Mutations in a minibinder against a Vibrio alpha-amylase-like C-terminal domain-containing protein

The target was an alpha-amylase-like C-terminal domain-containing protein from Vibrio.

Target sequence, possibly a single domain of the protein: MEASEWLPIYQKWIGIRKQYKALQSGSLQWLYCDEQVMVFVRQWKEEAIVVAFNLDEYERNVNLPLWQVGLNAKQLHQLLDKGEVVSGERHFSVNIPAMNCRIWQIE

Starting sequence of the 71-residue minibinder: NRRKRLLVIFMIVSAYPNKMDSEELLEFLKEIMESDLDDEEALEKLIDLIEKYGKKDVEEVRKAFRKAMKN

A model of the two together, with the target as the first chain:
Amino acid sequence: MEASEWLPIYQKWIGIRKQYKALQSGSLQWLYCDEQVMVFVRQWKEEAIVVAFNLDEYERNVNLPLWQVGLNAKQLHQLLDKGEVVSGERHFSVNIPAMNCRIWQIE
Amino acid sequence: NRRKRLLVIFMIVSAYPNKMDSEELLEFLKEIMESDLDDEEALEKLIDLIEKYGKKDVEEVRKAFRKAMKN
């Protein structure tokens, strides 16, 4: 059931964590937070990873103020689903599926 | 409610800076996923994990977990 659906996600996240120091020892800065949606950035040197969680039963669109964390980001590259790229300048509009998460590398 | 519990625990472990071994963390996540625990039992196992790695903010973790599960 739901447990078997989460195992591949956990395994993929662990693989990503092994690859990115930001997810092991990086700093944490919050980008957006409300009752159901939490988005933060973890940063280690030039490496920055955005992590988002949506606890709502509906998908959410969130505008992320990446300029506020001192990053001159151009693109977000999704690490859990290959090929998704979000472009932006100061703000990045992202979609987080219901009861799900997203992890992006900042480029 | 089990999906929410798994997601909230995932959020918390992904947010904390720690020196936790990645394979140990995966085994913890598998245990929570496979166990027939209620929310408070899962929280106590999460607290045990965080305390092992010397994290001072155990009460912040309890607050975050309970707040997230309430909504």

All structures and binding effects described here were predicted, and none was measured.

In round 1, E23->Y was predicted to underperform the starting design. E23, on binder helix 2, had rested against target K18 and formed a salt bridge with it. The tyrosine found no lasting partner, and the binder adopted a different pose. Loss of the charge pair was a plausible cause, and the glutamate was retained.

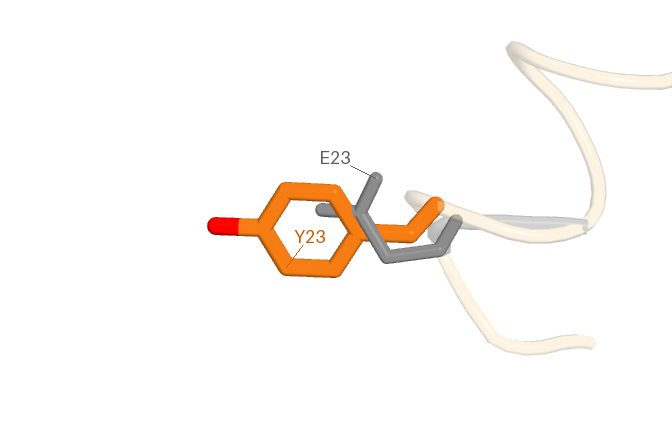
E23->Y, with the old binder laid onto the new pose, the old side chain gray and the new one orange; target residues, blue in close-ups, are too distant to be drawn here. Throughout, dashed lines are the polar contacts of just the one model drawn; only those that persist from model to model count as bonds in the text.

When L25->G was introduced in round 2, the modelled complex was weaker. L25, also on binder helix 2, had lain against target W13, I14 and R17, and glycine held none of these contacts. The pose shifted, bringing new contacts with target W6 and E35 but separating binder R3, L7 and S14 from target W6, F53 and W13, respectively. Glycine probably both left a gap and loosened the helix, and it was not kept.

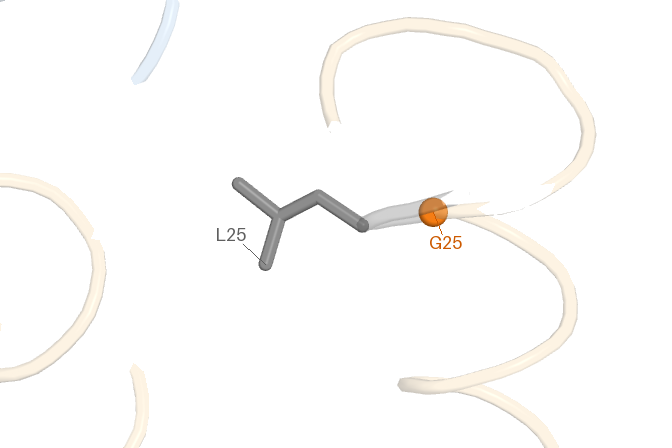
L25->G, with the old binder laid onto the new pose and no target residue near enough to draw.

Taken on its own, M20->F in round 3 appeared neutral for predicted binding. This binder loop residue formed a backbone hydrogen bond to target R17 before and after the mutation. A bond made through the backbone can survive a change of side chain, which may explain the tolerance. The starting design was kept.

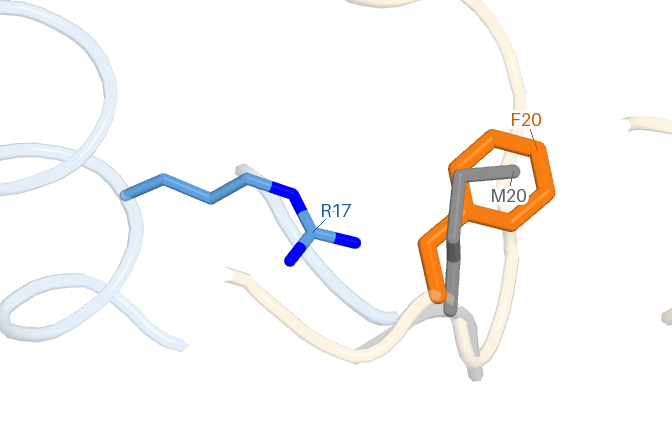
M20->F beside target R17.

In round 4, L7->E + E23->I ranked below the starting design in predicted binding. L7, on binder helix 1, had nestled among target W6, F53, L55, M99 and N100. In the different pose that followed, E7 instead met target I9 and formed a salt bridge with K12, while binder I23 lacked the bridge to target K18 and only grazed Y10. A carboxylate was probably ill suited to the largely nonpolar site around binder L7, but the effects of the two mutations could not be separated. Both were discarded.

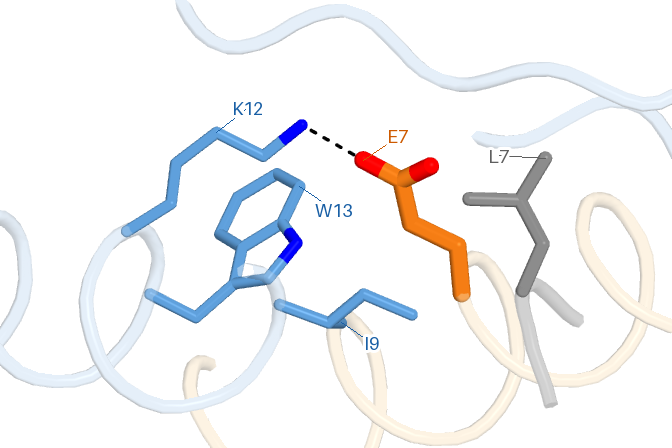
L7->E with target I9, K12 and W13, the old binder laid onto the new pose.

With S22->Y in round 5, the complex was predicted to be weaker. The serine, on binder helix 2, had hydrogen-bonded to target R17 and touched K18, whereas the tyrosine leaned on target I14. Binder E23 also lost its salt bridge to target K18, and binder L25 its contact with target R17. The ring may have been too bulky for this closely fitted polar patch, and serine stayed.

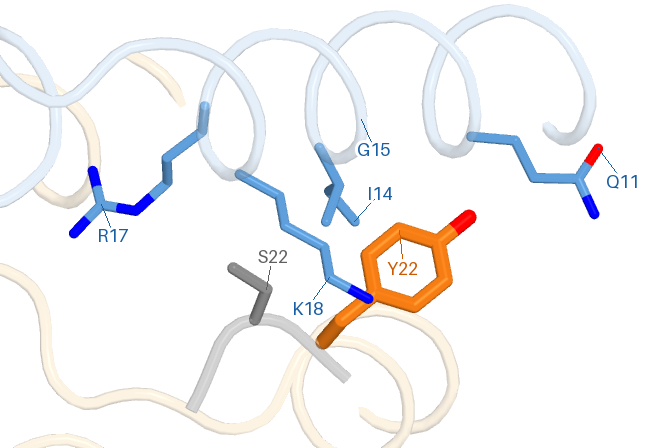
S22->Y with target Q11, I14, G15, R17 and K18.

Taken as a pair, M33->A + A64->M in round 6 appeared to favor binding in the prediction. On binder helix 2, M33 had covered target A3, W6, L7 and Y10, while alanine only brushed A3 and Y10. On helix 4, M64 reached target W30, where A64 had made no stable contact. Binder A15 and Y16 also gained contact with target L28, and binder F10 with target I9, although binder R3 left target W6 and binder N18 lost its hydrogen bonds to target R17 and Q24. Added packing on the target strand bearing L28 and W30 may have outweighed the losses, but neither mutation could be credited alone. Both were carried forward in the best design so far.

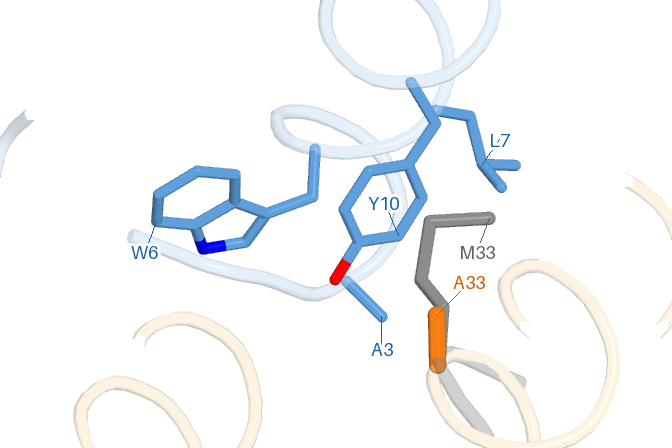
M33->A with target A3, W6, L7 and Y10.

In round 7, V8->R was computed to fall short of the best design so far. Valine, on binder helix 1, had sat against target L55, which arginine scarcely reached. Binder R3 and M11 gained contacts, but binder F10, S14 and A15 drew away from target I9, W13 and L28, respectively. A compact nonpolar side chain seemed the better partner for the target leucine, and V8 was retained.

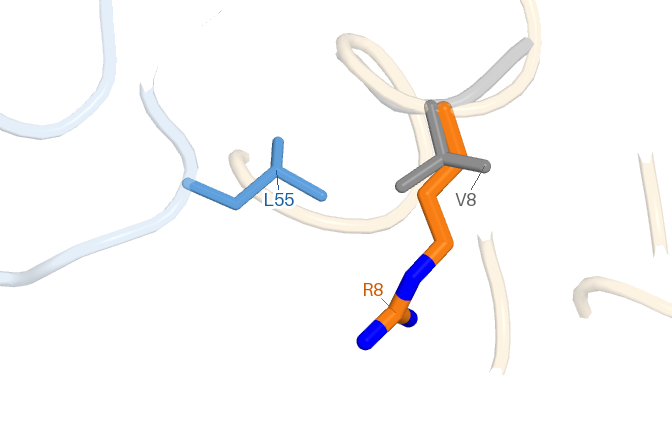
V8->R beside target L55.

When F10->L was introduced in round 8, the predicted complex was tighter. The phenylalanine, on binder helix 1, had contacted target I9, Y10, W13, F53 and C101, and leucine kept only the aromatic partners. Elsewhere, binder R3 regained target W6, binder L7 reached target C101, and binder S14 exchanged packing against target W13 for a hydrogen bond to it. Binder V13 lost contact with target W13, and binder P17 lost a backbone hydrogen bond to target R17. The smaller residue may have let the helix seat more comfortably despite its own reduced reach. The mutation was carried forward.

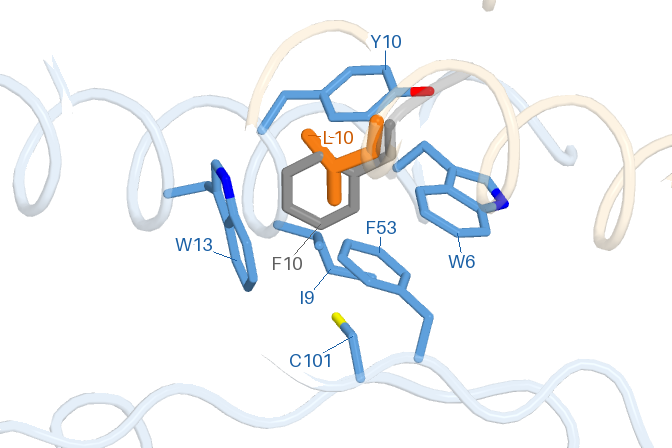
F10->L with target W6, I9, Y10, W13, F53 and C101.

By itself, R2->K in round 9 appeared to leave predicted binding unchanged. Near the start of binder helix 1, arginine had no persistent target contact, and lysine only skimmed target E2. Little effect would be expected from exchanging positive residues at the edge of the interface. The mutation was not adopted.

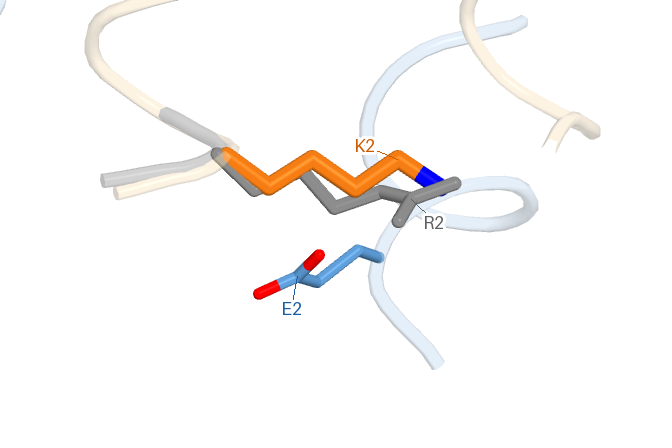
R2->K beside target E2.

In round 10, S14->M was predicted to outperform the best design so far. The serine, on binder helix 1, had hydrogen-bonded to target W13 and touched F40. Methionine lay against target W13 and extended to L23, while the backbone hydrogen bond to target R42 persisted. Binder L6 gained packing against target Y10, and binder L25 lost contact with target I14. The longer, flexible side chain probably filled nonpolar space that serine had left open, compensating for the lost hydrogen bond. M14 became part of the best design so far.

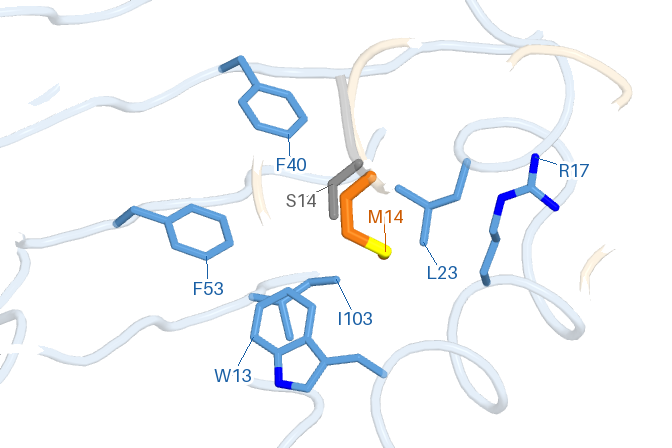
S14->M with target W13, R17, L23, F40, F53 and I103.

When M64->R was introduced in round 11, the modelled complex was about as tight as before. Both side chains reached from binder helix 4 to target W30. Arginine can lay its long chain or flat guanidinium group against an indole ring, so this contact may have depended more on reach than on charge. Methionine was retained.

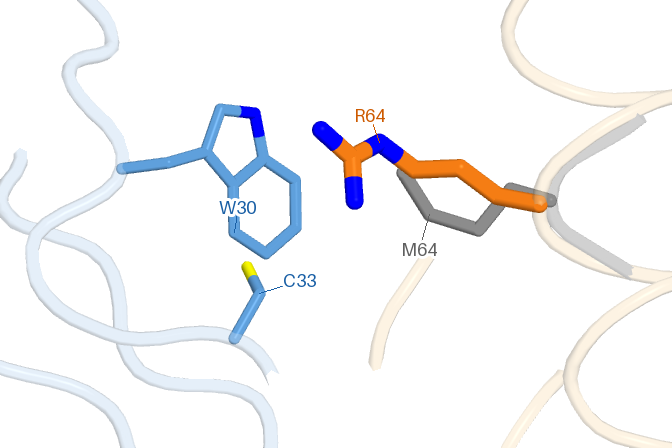
M64->R with target W30 and C33.

Taken alone, L25->D in round 12 appeared to disfavor predicted binding strongly. The leucine on binder helix 2 had still rested against target R17, but aspartate made no stable contact despite its complementary charge. Binder S22 lost its hold on target R17 and K18, and binder A15 left target L28. New contacts from binder V13 and N18 to target R17 and Q24 evidently did not compensate. Like glycine, aspartate offers little nonpolar surface and favors helices poorly, which suggested a shared cause at this position. Leucine stayed.

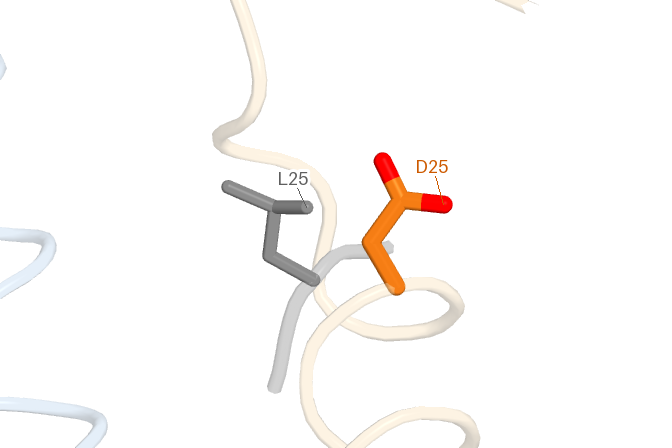
L25->D, with the old binder laid onto the new pose and no target residue near enough to draw.

In round 13, V13->T roughly matched the best design so far in predicted binding. Valine, on binder helix 1, had only a glancing contact with target I14, and threonine had no steady one. Binder L25 recovered target I14, while binder M14 lost target L23. Position 13 seemed to contribute little at this stage, and the mutation was set aside.

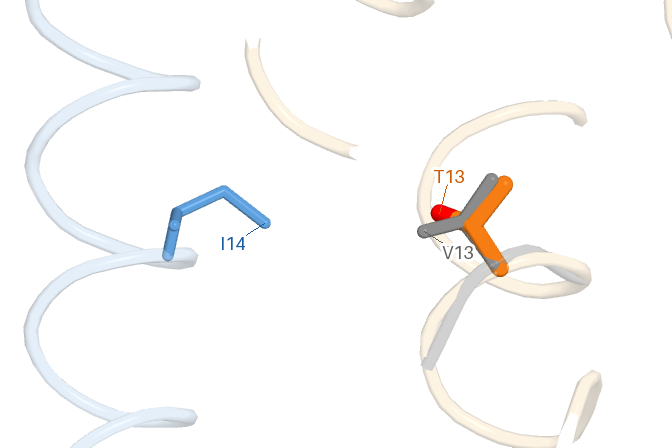
V13->T beside target I14.

With K4->V in round 14, the computed strength of the complex was essentially no different. Lysine and valine, on binder helix 1, both contacted target L55 and M99. The lysine had therefore probably been contributing through its hydrocarbon segment, a role that valine could also fill. K4 was kept.

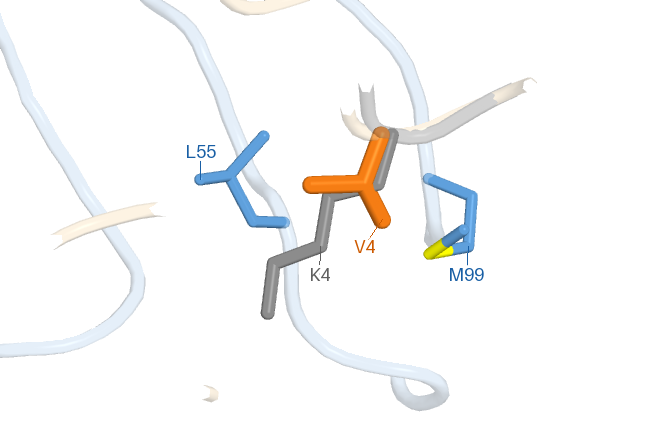
K4->V with target L55 and M99.

Taken together, R2->K + R3->Q in round 15 appeared neutral for predicted binding. On binder helix 1, K2 gave up the faint contacts that R2 by then made with target E2, A3 and W6. Binder R3 had formed a salt bridge with target E5, lain against W6 and M99, and hydrogen-bonded to the M99 backbone. Glutamine kept target W6 and turned to target M1, touching it and bonding to its backbone, while binder L6 lost its packing against target Y10. The new interactions may have offset those lost. Neither mutation was carried forward.

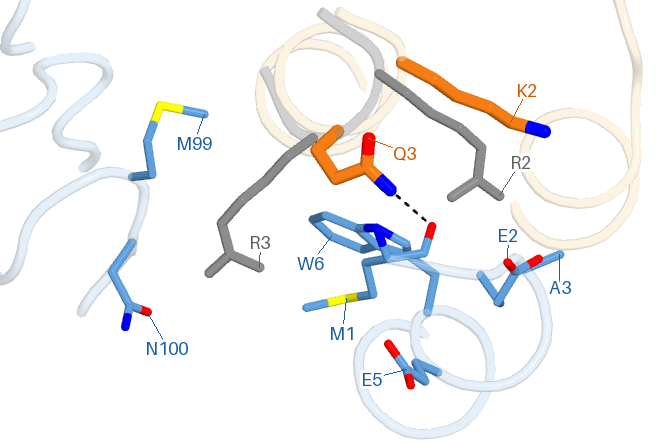
R2->K + R3->Q with target M1, E2, A3, E5, W6, M99 and N100.

In round 16, K19->N was predicted to stand about level with the best design so far. This binder loop residue kept its backbone hydrogen bond to the backbone of target Q24, and asparagine added a hydrogen bond to target S25. The extra bond brought no evident gain, perhaps because it merely replaced bonds to water. Lysine was retained.

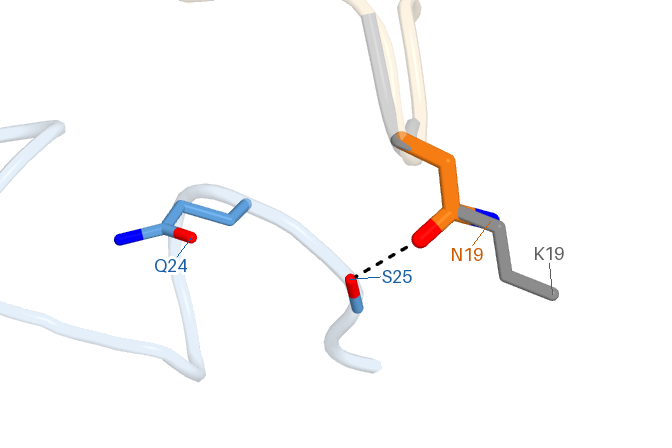
K19->N with target Q24 and S25.

When E23->D + L26->E was introduced in round 17, predicted binding was about the same. On binder helix 2, D23 preserved the salt bridge with target K18. Binder L26 had contacted target Y10, Q11 and I14; glutamate lost Y10 but kept the others, adding a hydrogen bond to target Q11 and a salt bridge with K18. Polar gains may have balanced the reduced nonpolar packing, and the pair was not adopted.

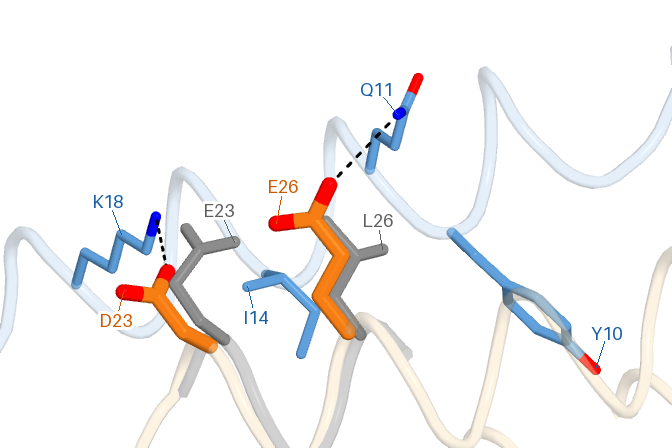
E23->D + L26->E with target Y10, Q11, I14 and K18.

The best design overall came from round 10 and carried F10->L + S14->M + M33->A + A64->M. It was predicted to bind far better than the starting design, and its interface was modelled with confidence.

Final sequence: NRRKRLLVILMIVMAYPNKMDSEELLEFLKEIAESDLDDEEALEKLIDLIEKYGKKDVEEVRKMFRKAMKN

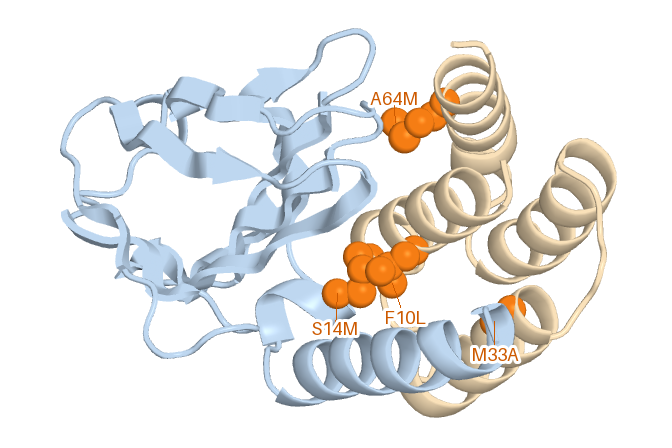
The whole final complex, with the target pale blue, the binder pale orange and the side chains that differ from the start shown as orange spheres.

The predictions favored a nonpolar face on binder helix 1, formed by L6, L7, V8, L10, M11, M14 and A15, against target W6, Y10, W13, F40, F53 and L55. Size mattered in both directions: leucine was preferred to phenylalanine at binder position 10, and methionine to serine at 14. Alanine at 33 and methionine at 64 were favored as a pair, with arginine at 64 serving about equally well against target W30. On binder helix 2, the predictions favored a small hydrogen-bonding residue at 22, an acidic residue at 23 and leucine at 25, facing target R17 and K18. Binder positions 2, 3, 4, 13, 19, 20 and 26 tolerated the mutations tried, without predicted gain. The changes to avoid were arginine at 8, a bulky ring at 22, loss of the negative charge at 23, glycine and especially aspartate at 25, and probably glutamate at 7, which was tried only alongside another mutation.